# Nanobody variants against a Pseudomonas DUF3077 protein

The target is a DUF3077 domain-containing protein from Pseudomonas.

Target sequence: MNISIDTPRYLPLKSSAGLPGVLFINANASPEALHEAAEHRMRTAANLLETLCCLNFSHGDVKDIPHIIEVLYVLTQDGCDLLEAAKWRVAAEAQPGH

Starting nanobody, numbered sequentially rather than by an antibody scheme: EVQLLESGGGEVQPGGSLRLSCAASGFTDKTLSESWYRQAPGKQREWVSEIFDNGFINYAESVKGRFTISRDNAKNTLYLQMSSLRAEDTAVYYCAKYYRDSNKDPLVHWGQGTLVTVKP

Predicted complex (target, then binder):
């Protein structure tokens, strides 16, 4: 079954819960492009985590922790949303018994 | 077994209104979104409107302002209120439910469709 991509379909980003309706995923992007965008975000988050594991916080400011957590949340949540969008395209175009 | 049963289609004059219903049964998994699509003769199935699990609603530009999607959770039924209908709205309308079983890949289940005909 073929689904038209001529009608734009935009998916909200969950990381924008405080500002709904502002940031969206282009659901008509190819699954490959959605996967690449997701991979980038997850890799960037993983690289940040690896760096943080190696740092010594002898004079760390406890205020920095919430900032770091927010960045990790945004990257990982956006990555998950992008993967979900890619999976939706595959699931919507597949039909049991066809 | 999961089912989506559309109803409410029929013939209507230009400028008229119809309300489509999509009753869901047998779904025990988390719903991620529910949507309406339509397919005119000789054309690909096209997205019309969608309501997401967080309540966000979106519409295709061609129907914005004329169609309203809604959901009655008590009746487990998705609605599409169509008004100011035009000849180009003539199509078979399908509901679709996008859902996930725990850690498994998501699935889409399609209804059988209901025909809407807007007379010339």
């Amino acid at each position: 079954m073929n689904i038209s991509i001529d009608t734009p379909r935009y998916l909200p980003l969950k990381s924008s819960a405080g500002l709904p309706g502002v940031l969206f995923i282009n659901a008509n992007a190819s699954p490959e492009a959605l996967h690449e965008a997701a991979e980038h975000r997850m890799r960037t988050a993983a690289n940040l985590l690896e760096t943080l594991c190696c740092l010594n916080f002898s004079h760390g400011d406890v205020k920095d922790i919430p900032h770091i957590i927010e960045v990790l949340y945004v990257l990982t949540q956006d990555g998950c949303d992008l993967l979900e969008a890619a999976k939706w395209r595959v699931a919507a175009e597949a039909q049991p018994g066809h | 077994e999961v089912q989506l049963l559309e109803s409410g289609g029929g013939e209507v004059q230009p400028g008229g209104s119809l309300r489509l219903s999509c009753a869901a049964s047998g779904f025990t998994d988390k719903t991620l979104s529910e949507s309406w699509y339509r397919q005119a003769p000789g054309k690909q199935r096209e997205w019309v409107s969608e309501i997401f699990d967080n309540g966000f609603i979106n519409y295709a530009e061609s129907v914005k302002g004329r169609f309203t999607i809604s959901r009655d959770n008590a009746k487990n039924t998705l609605y599409l209120q169509m008004s100011s209908l035009r000849a180009e709205d003539t199509a078979v309308y399908y509901c679709a439910k996008y859902y996930r079983d725990s850690n498994k890949d998501p699935l889409v289940h399609w209804g059988q469709g209901t025909l809407v005909t807007v007379k010339p």

All structures and outcomes here are computed predictions, plausible but untested by experiment.

## Y98W

The binder's Tyr98, in CDR3, hydrogen-bonds to the side chain and backbone of target Glu84 and rests against target Trp88. With tryptophan here, predicted binding is reduced. The mutant cannot be placed reliably, perhaps because the larger ring fits poorly beside the target helix. The starting design remains the incumbent.

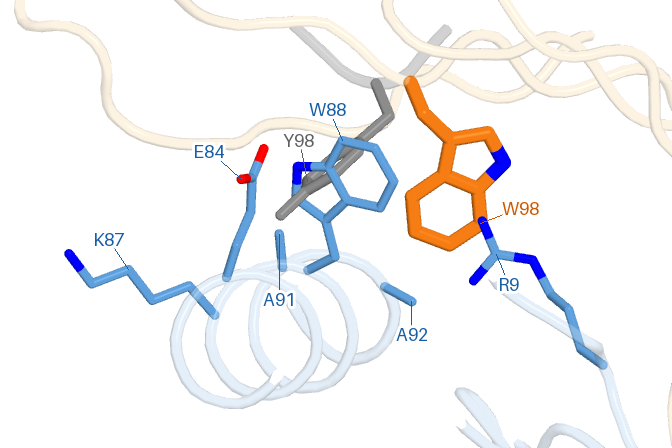
Y98W, with the old side chain gray, the new one orange, and target residues, including Glu84 and Trp88, blue. Throughout, dashed lines are the polar contacts of just the one model drawn; some don't hold up in repeat predictions, and the text doesn't count them.

## L107M

Methionine replaces CDR3's Leu107, which grazes target Ala91. Predicted binding is essentially unchanged, and the mutation is not kept. Methionine only brushes target Trp88, suggesting that neither hydrophobic side chain contributes much.

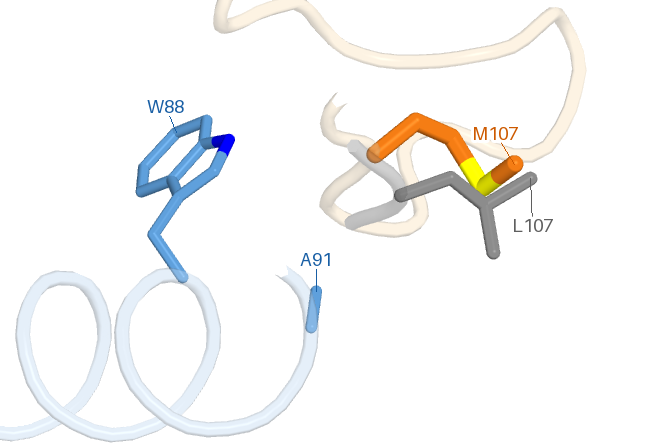
L107M beside target Trp88 and Ala91.

## L32I+Y98H+P106L

This mutant alters the binder's Tyr98 along with Leu32 in CDR1, which skims target Glu84, and Pro106 in CDR3, which leans on target Lys87. It is predicted to bind far worse. No dependable arrangement emerges, so the loss cannot be traced to one mutation.

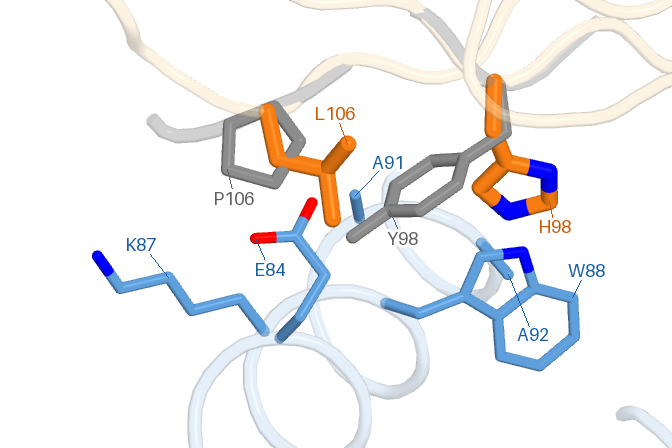
P106L and Y98H laid onto the earlier pose, near target Glu84, Lys87 and Trp88.

## Y98G+K104G+D105E

Glycine removes the Tyr98 side chain that meets target Glu84 and Trp88, while CDR3's Lys104 and Asp105 have no persistent contacts to lose. Predicted binding is greatly improved, and this mutant becomes the incumbent.

Gly98 hardly reaches target Trp88, and the other two new residues still lack steady partners. Elsewhere, framework Glu46 gains a hydrogen bond to target Thr7, while CDR2 gains packing against target Arg9 but loses some aromatic contacts. These changes do not readily explain so large a gain.

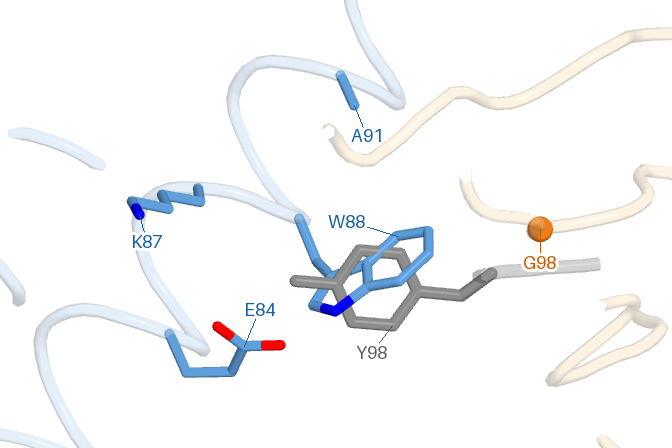
Y98G with target Glu84, Lys87, Trp88 and Ala91.

## L32Y

In the incumbent, CDR1's Leu32 lies against target Trp88. Tyrosine here is predicted to be advantageous and is carried forward. It meets the same tryptophan, so the contacts leave the gain unexplained, though a side chain with a polar group may suit the site better.

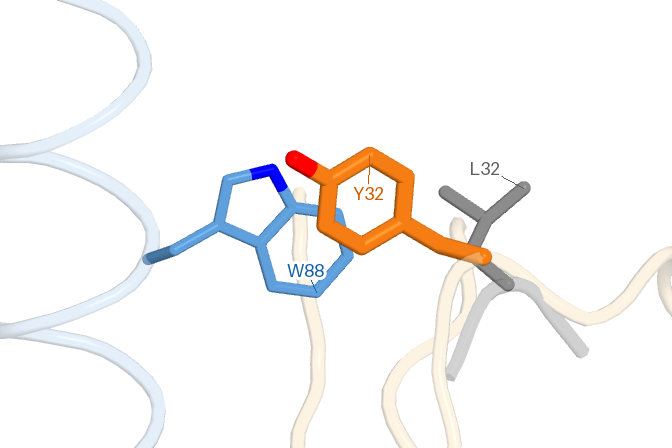
L32Y next to target Trp88.

## R100Y+E105H+V108A

Within CDR3, Arg100 forms a salt bridge with target Glu84 and contacts Trp88, Glu105 grazes target Lys87, and Val108 nestles against target Trp88, Ala91 and Ala92. Replacing all three is predicted to destabilize the complex severely. The mutant's position is uncertain; losing a charge pair and shrinking a hydrophobic contact could both contribute.

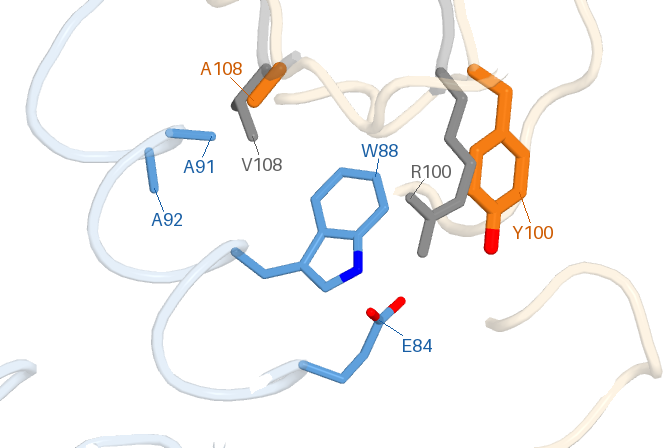
V108A and R100Y superimposed on the earlier pose, with target Glu84, Trp88, Ala91 and Ala92.

## E50D+F56W+L107D

In CDR2, Glu50 pairs with target Arg9 and Phe56 rests on target Pro12; in CDR3, Leu107 lightly touches target Trp88 and Ala91. Predicted binding is sharply reduced.

Asp50 keeps the salt bridge, and Trp56 spreads over target Tyr10, Pro12, Gly21 and Phe24, hydrogen-bonding to the Tyr10 backbone. However, the binder shifts, and its framework loses packing against target Met1, Ile3 and Ser4. The local gains may come at the expense of that N-terminal grip.

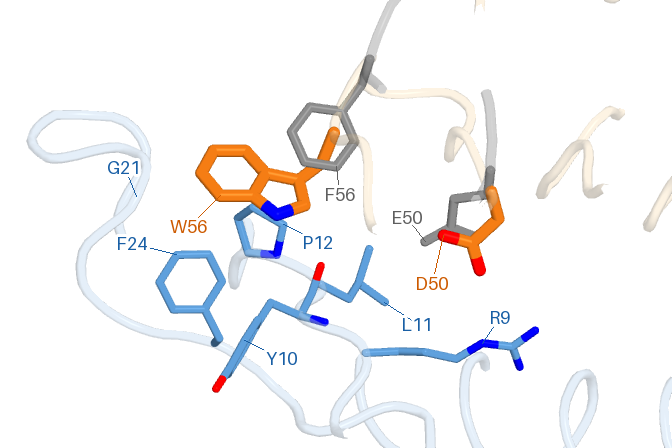
F56W and E50D among target Arg9, Tyr10, Pro12, Gly21 and Phe24.

## Y32W+F56R+G98R

The binder's Tyr32 and, marginally, Gly98 touch target Trp88, while its Phe56 meets target Pro12. These mutations are together predicted to be highly damaging. No reliable complex is obtained, so crowding around target Trp88 and repulsion from target Arg9 are only possibilities.

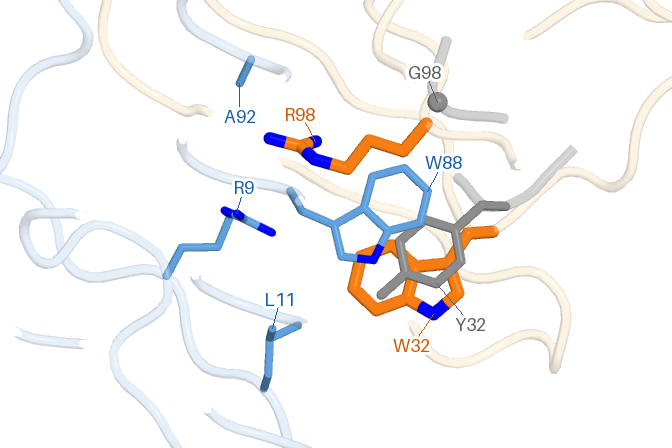
Y32W and G98R with target Arg9, Leu11, Trp88 and Ala92.

## Y99T+L107D+V108I

CDR3's Tyr99 and Leu107 only skim the target helix, whereas its Val108 sits against target Trp88, Ala91 and Ala92. The mutant is predicted to bind worse. Ile108 retains those partners and the other two positions stay peripheral, but framework Trp110 loses its hydrogen bond to the backbone of target Ala92. Extra bulk at 108 may be involved.

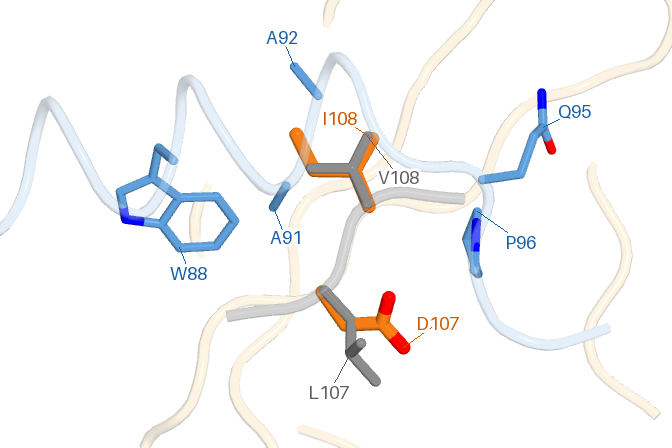
V108I and L107D near target Trp88, Ala91 and Ala92.

## G98D

Aspartate adds a charge at the binder's Gly98, which scarcely contacts target Trp88. Predicted binding is greatly reduced, even though Asp98 forms a salt bridge with target Arg9 and presses against the tryptophan. Stripping water from a carboxylate beside that ring probably costs more than the ion pair returns.

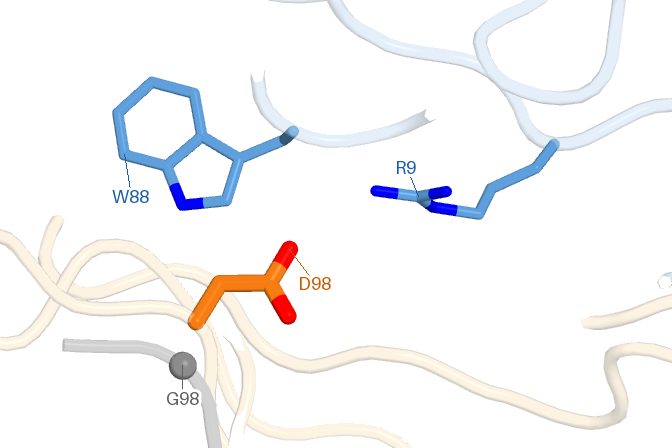
G98D with target Arg9 and Trp88.

## P106M+L107M+H109S

In the incumbent's CDR3, Pro106 lies on target Trp88, Leu107 makes glancing contacts, and His109 has no regular partner. The combination is predicted to destabilize the complex strongly. Its geometry is unresolved, although losing proline's rigidity might loosen the loop.

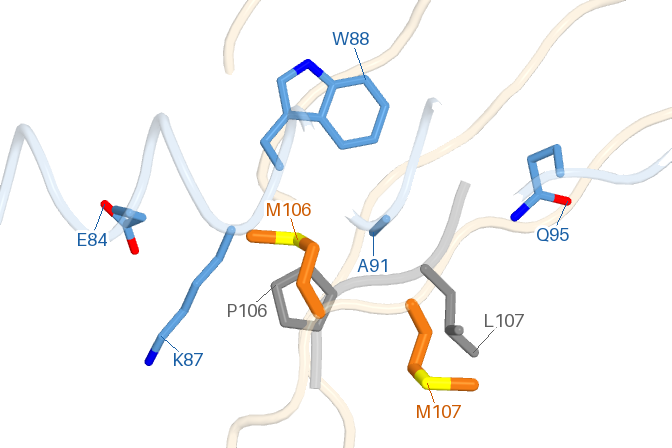
P106M and L107M alongside target Lys87, Trp88 and Ala91.

## V108L

Leucine lengthens the binder's Val108, which contacts target Trp88, Ala91 and Ala92. Predicted binding is reduced. Of those partners, leucine keeps only Ala92, suggesting that compact valine fits this patch of helix more closely.

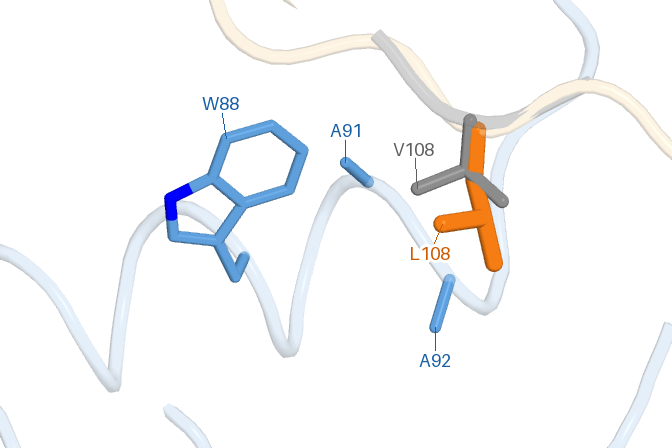
V108L with target Trp88, Ala91 and Ala92.

## Y32N

A small amide replaces the binder's Tyr32 ring, which lies against target Trp88. The mutation is predicted to be tolerated, with no clear gain, so tyrosine stays. Asn32 maintains the contact, implying that an aromatic ring is not essential here.

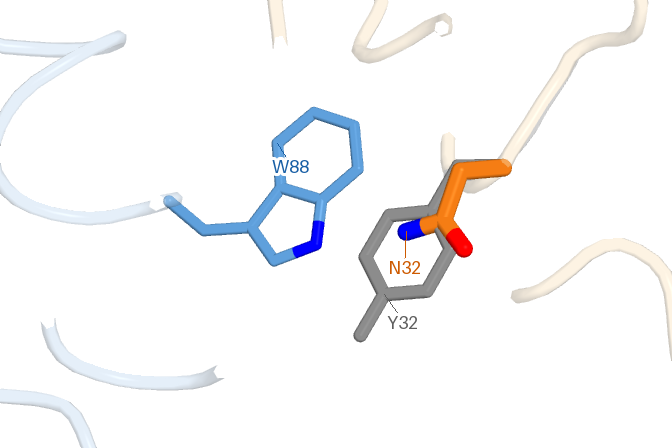
Y32N beside target Trp88.

## Y99T+R100K+L107S

These CDR3 mutations replace Arg100, the partner of target Glu84 and Trp88, and the lightly engaged Tyr99 and Leu107. The mutant is predicted to bind much worse. Lys100 preserves both the salt bridge and the packing, and Thr99 and Ser107 still graze the target. Binder Glu50 loses packing against target Arg9, but that hardly accounts for the size of the loss.

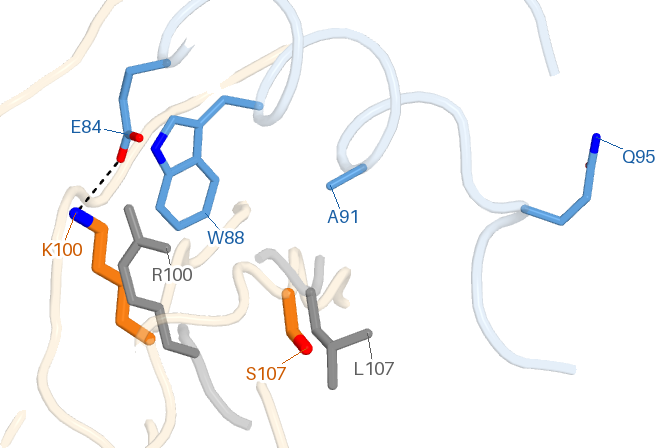
R100K and L107S near target Glu84, Trp88 and Ala91.

## G98P

Proline replaces the binder's Gly98, at the fringe of target Trp88. The change is predicted to be severely damaging, and no trustworthy placement results. Proline restricts the backbone and lacks an amide hydrogen, which may distort the base of CDR3.

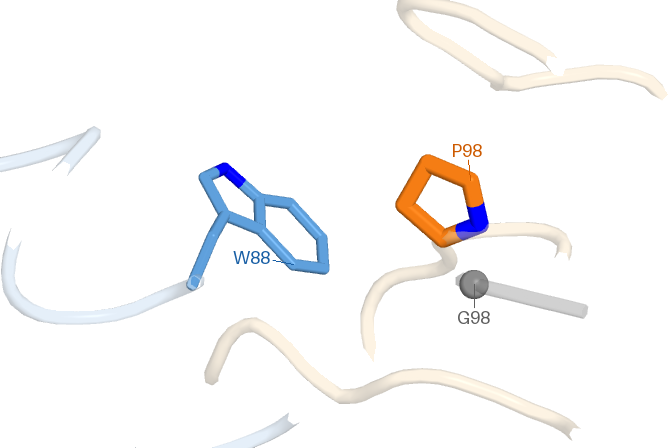
G98P next to target Trp88.

## G98Y+R100Y+L107D

The incumbent's Gly98 and Leu107 touch target Trp88 only lightly, while its Arg100 lies against that ring and pairs with target Glu84. This combination is predicted to stabilize the complex and becomes the incumbent.

The restored Tyr98 now contacts target Arg9, Trp88 and Ala92. Tyr100 hydrogen-bonds to target Lys14 and Glu84 while resting against Glu84 and Trp88, and the backbone of Asp107 hydrogen-bonds to the same tryptophan. Aromatic packing and hydrogen bonds may outweigh the lost salt bridge, but no mutation can be credited alone. R100Y and L107D each appeared in mutants predicted to bind worse, so the accompanying changes seem to matter.

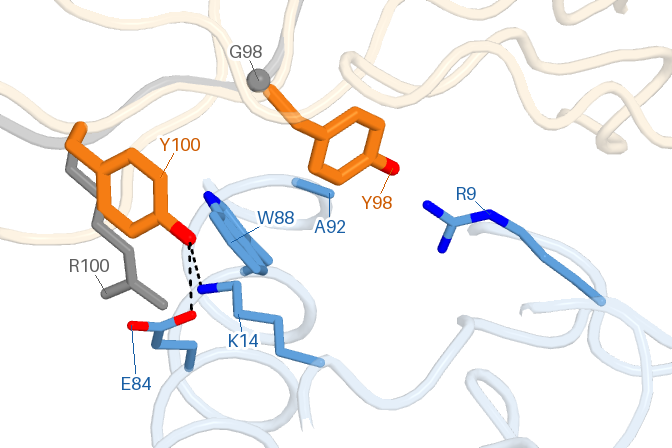
R100Y and G98Y, with the old binder laid onto the new pose, among target Arg9, Lys14, Glu84, Trp88 and Ala92.

## The resulting design

The best design overall carries L32Y+R100Y+K104G+D105E+L107D, with position 98 back at tyrosine. Its interface is modelled with confidence, and it is predicted to bind far better than the start.

Final sequence: EVQLLESGGGEVQPGGSLRLSCAASGFTDKTYSESWYRQAPGKQREWVSEIFDNGFINYAESVKGRFTISRDNAKNTLYLQMSSLRAEDTAVYYCAKYYYDSNGEPDVHWGQGTLVTVKP

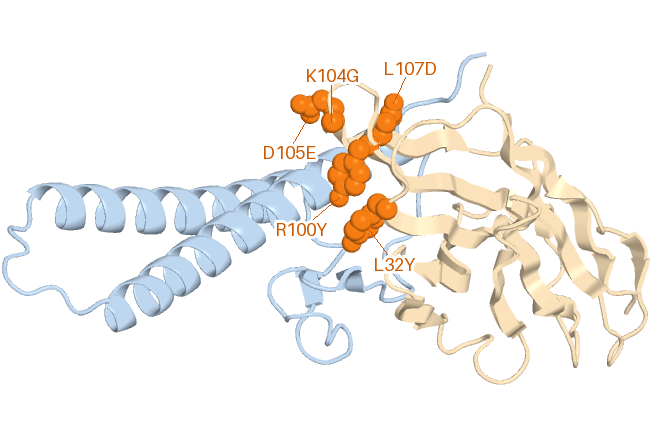
The whole final complex, with the target pale blue, the binder pale orange, and side chains that differ from the start as orange spheres.

## What this target wants from a binder

The predictions favor a binder that surrounds target Trp88. At binder position 32, tyrosine or asparagine serves, and at 108 valine is preferred to leucine. In the best combination, tyrosines at 98 and 100, Pro106 and the backbones of residues 99 and 107 complete the enclosure, while binder Glu105 pairs with target Lys87.

The favored designs also hold the target's N-terminal stretch through framework residues 44 to 47 and Trp110. CDR2 supplies an acid, Glu50, for target Arg9, and two aromatic rings, Phe52 and Phe56, for the nonpolar surface of target Leu11, Pro12, Gly21 and Phe24.

The predictions disfavor tryptophan, aspartate or proline at binder position 98, extra bulk at 108, and combinations that loosen the framework's grip. An added salt bridge or a broader local contact does not by itself mean better predicted binding.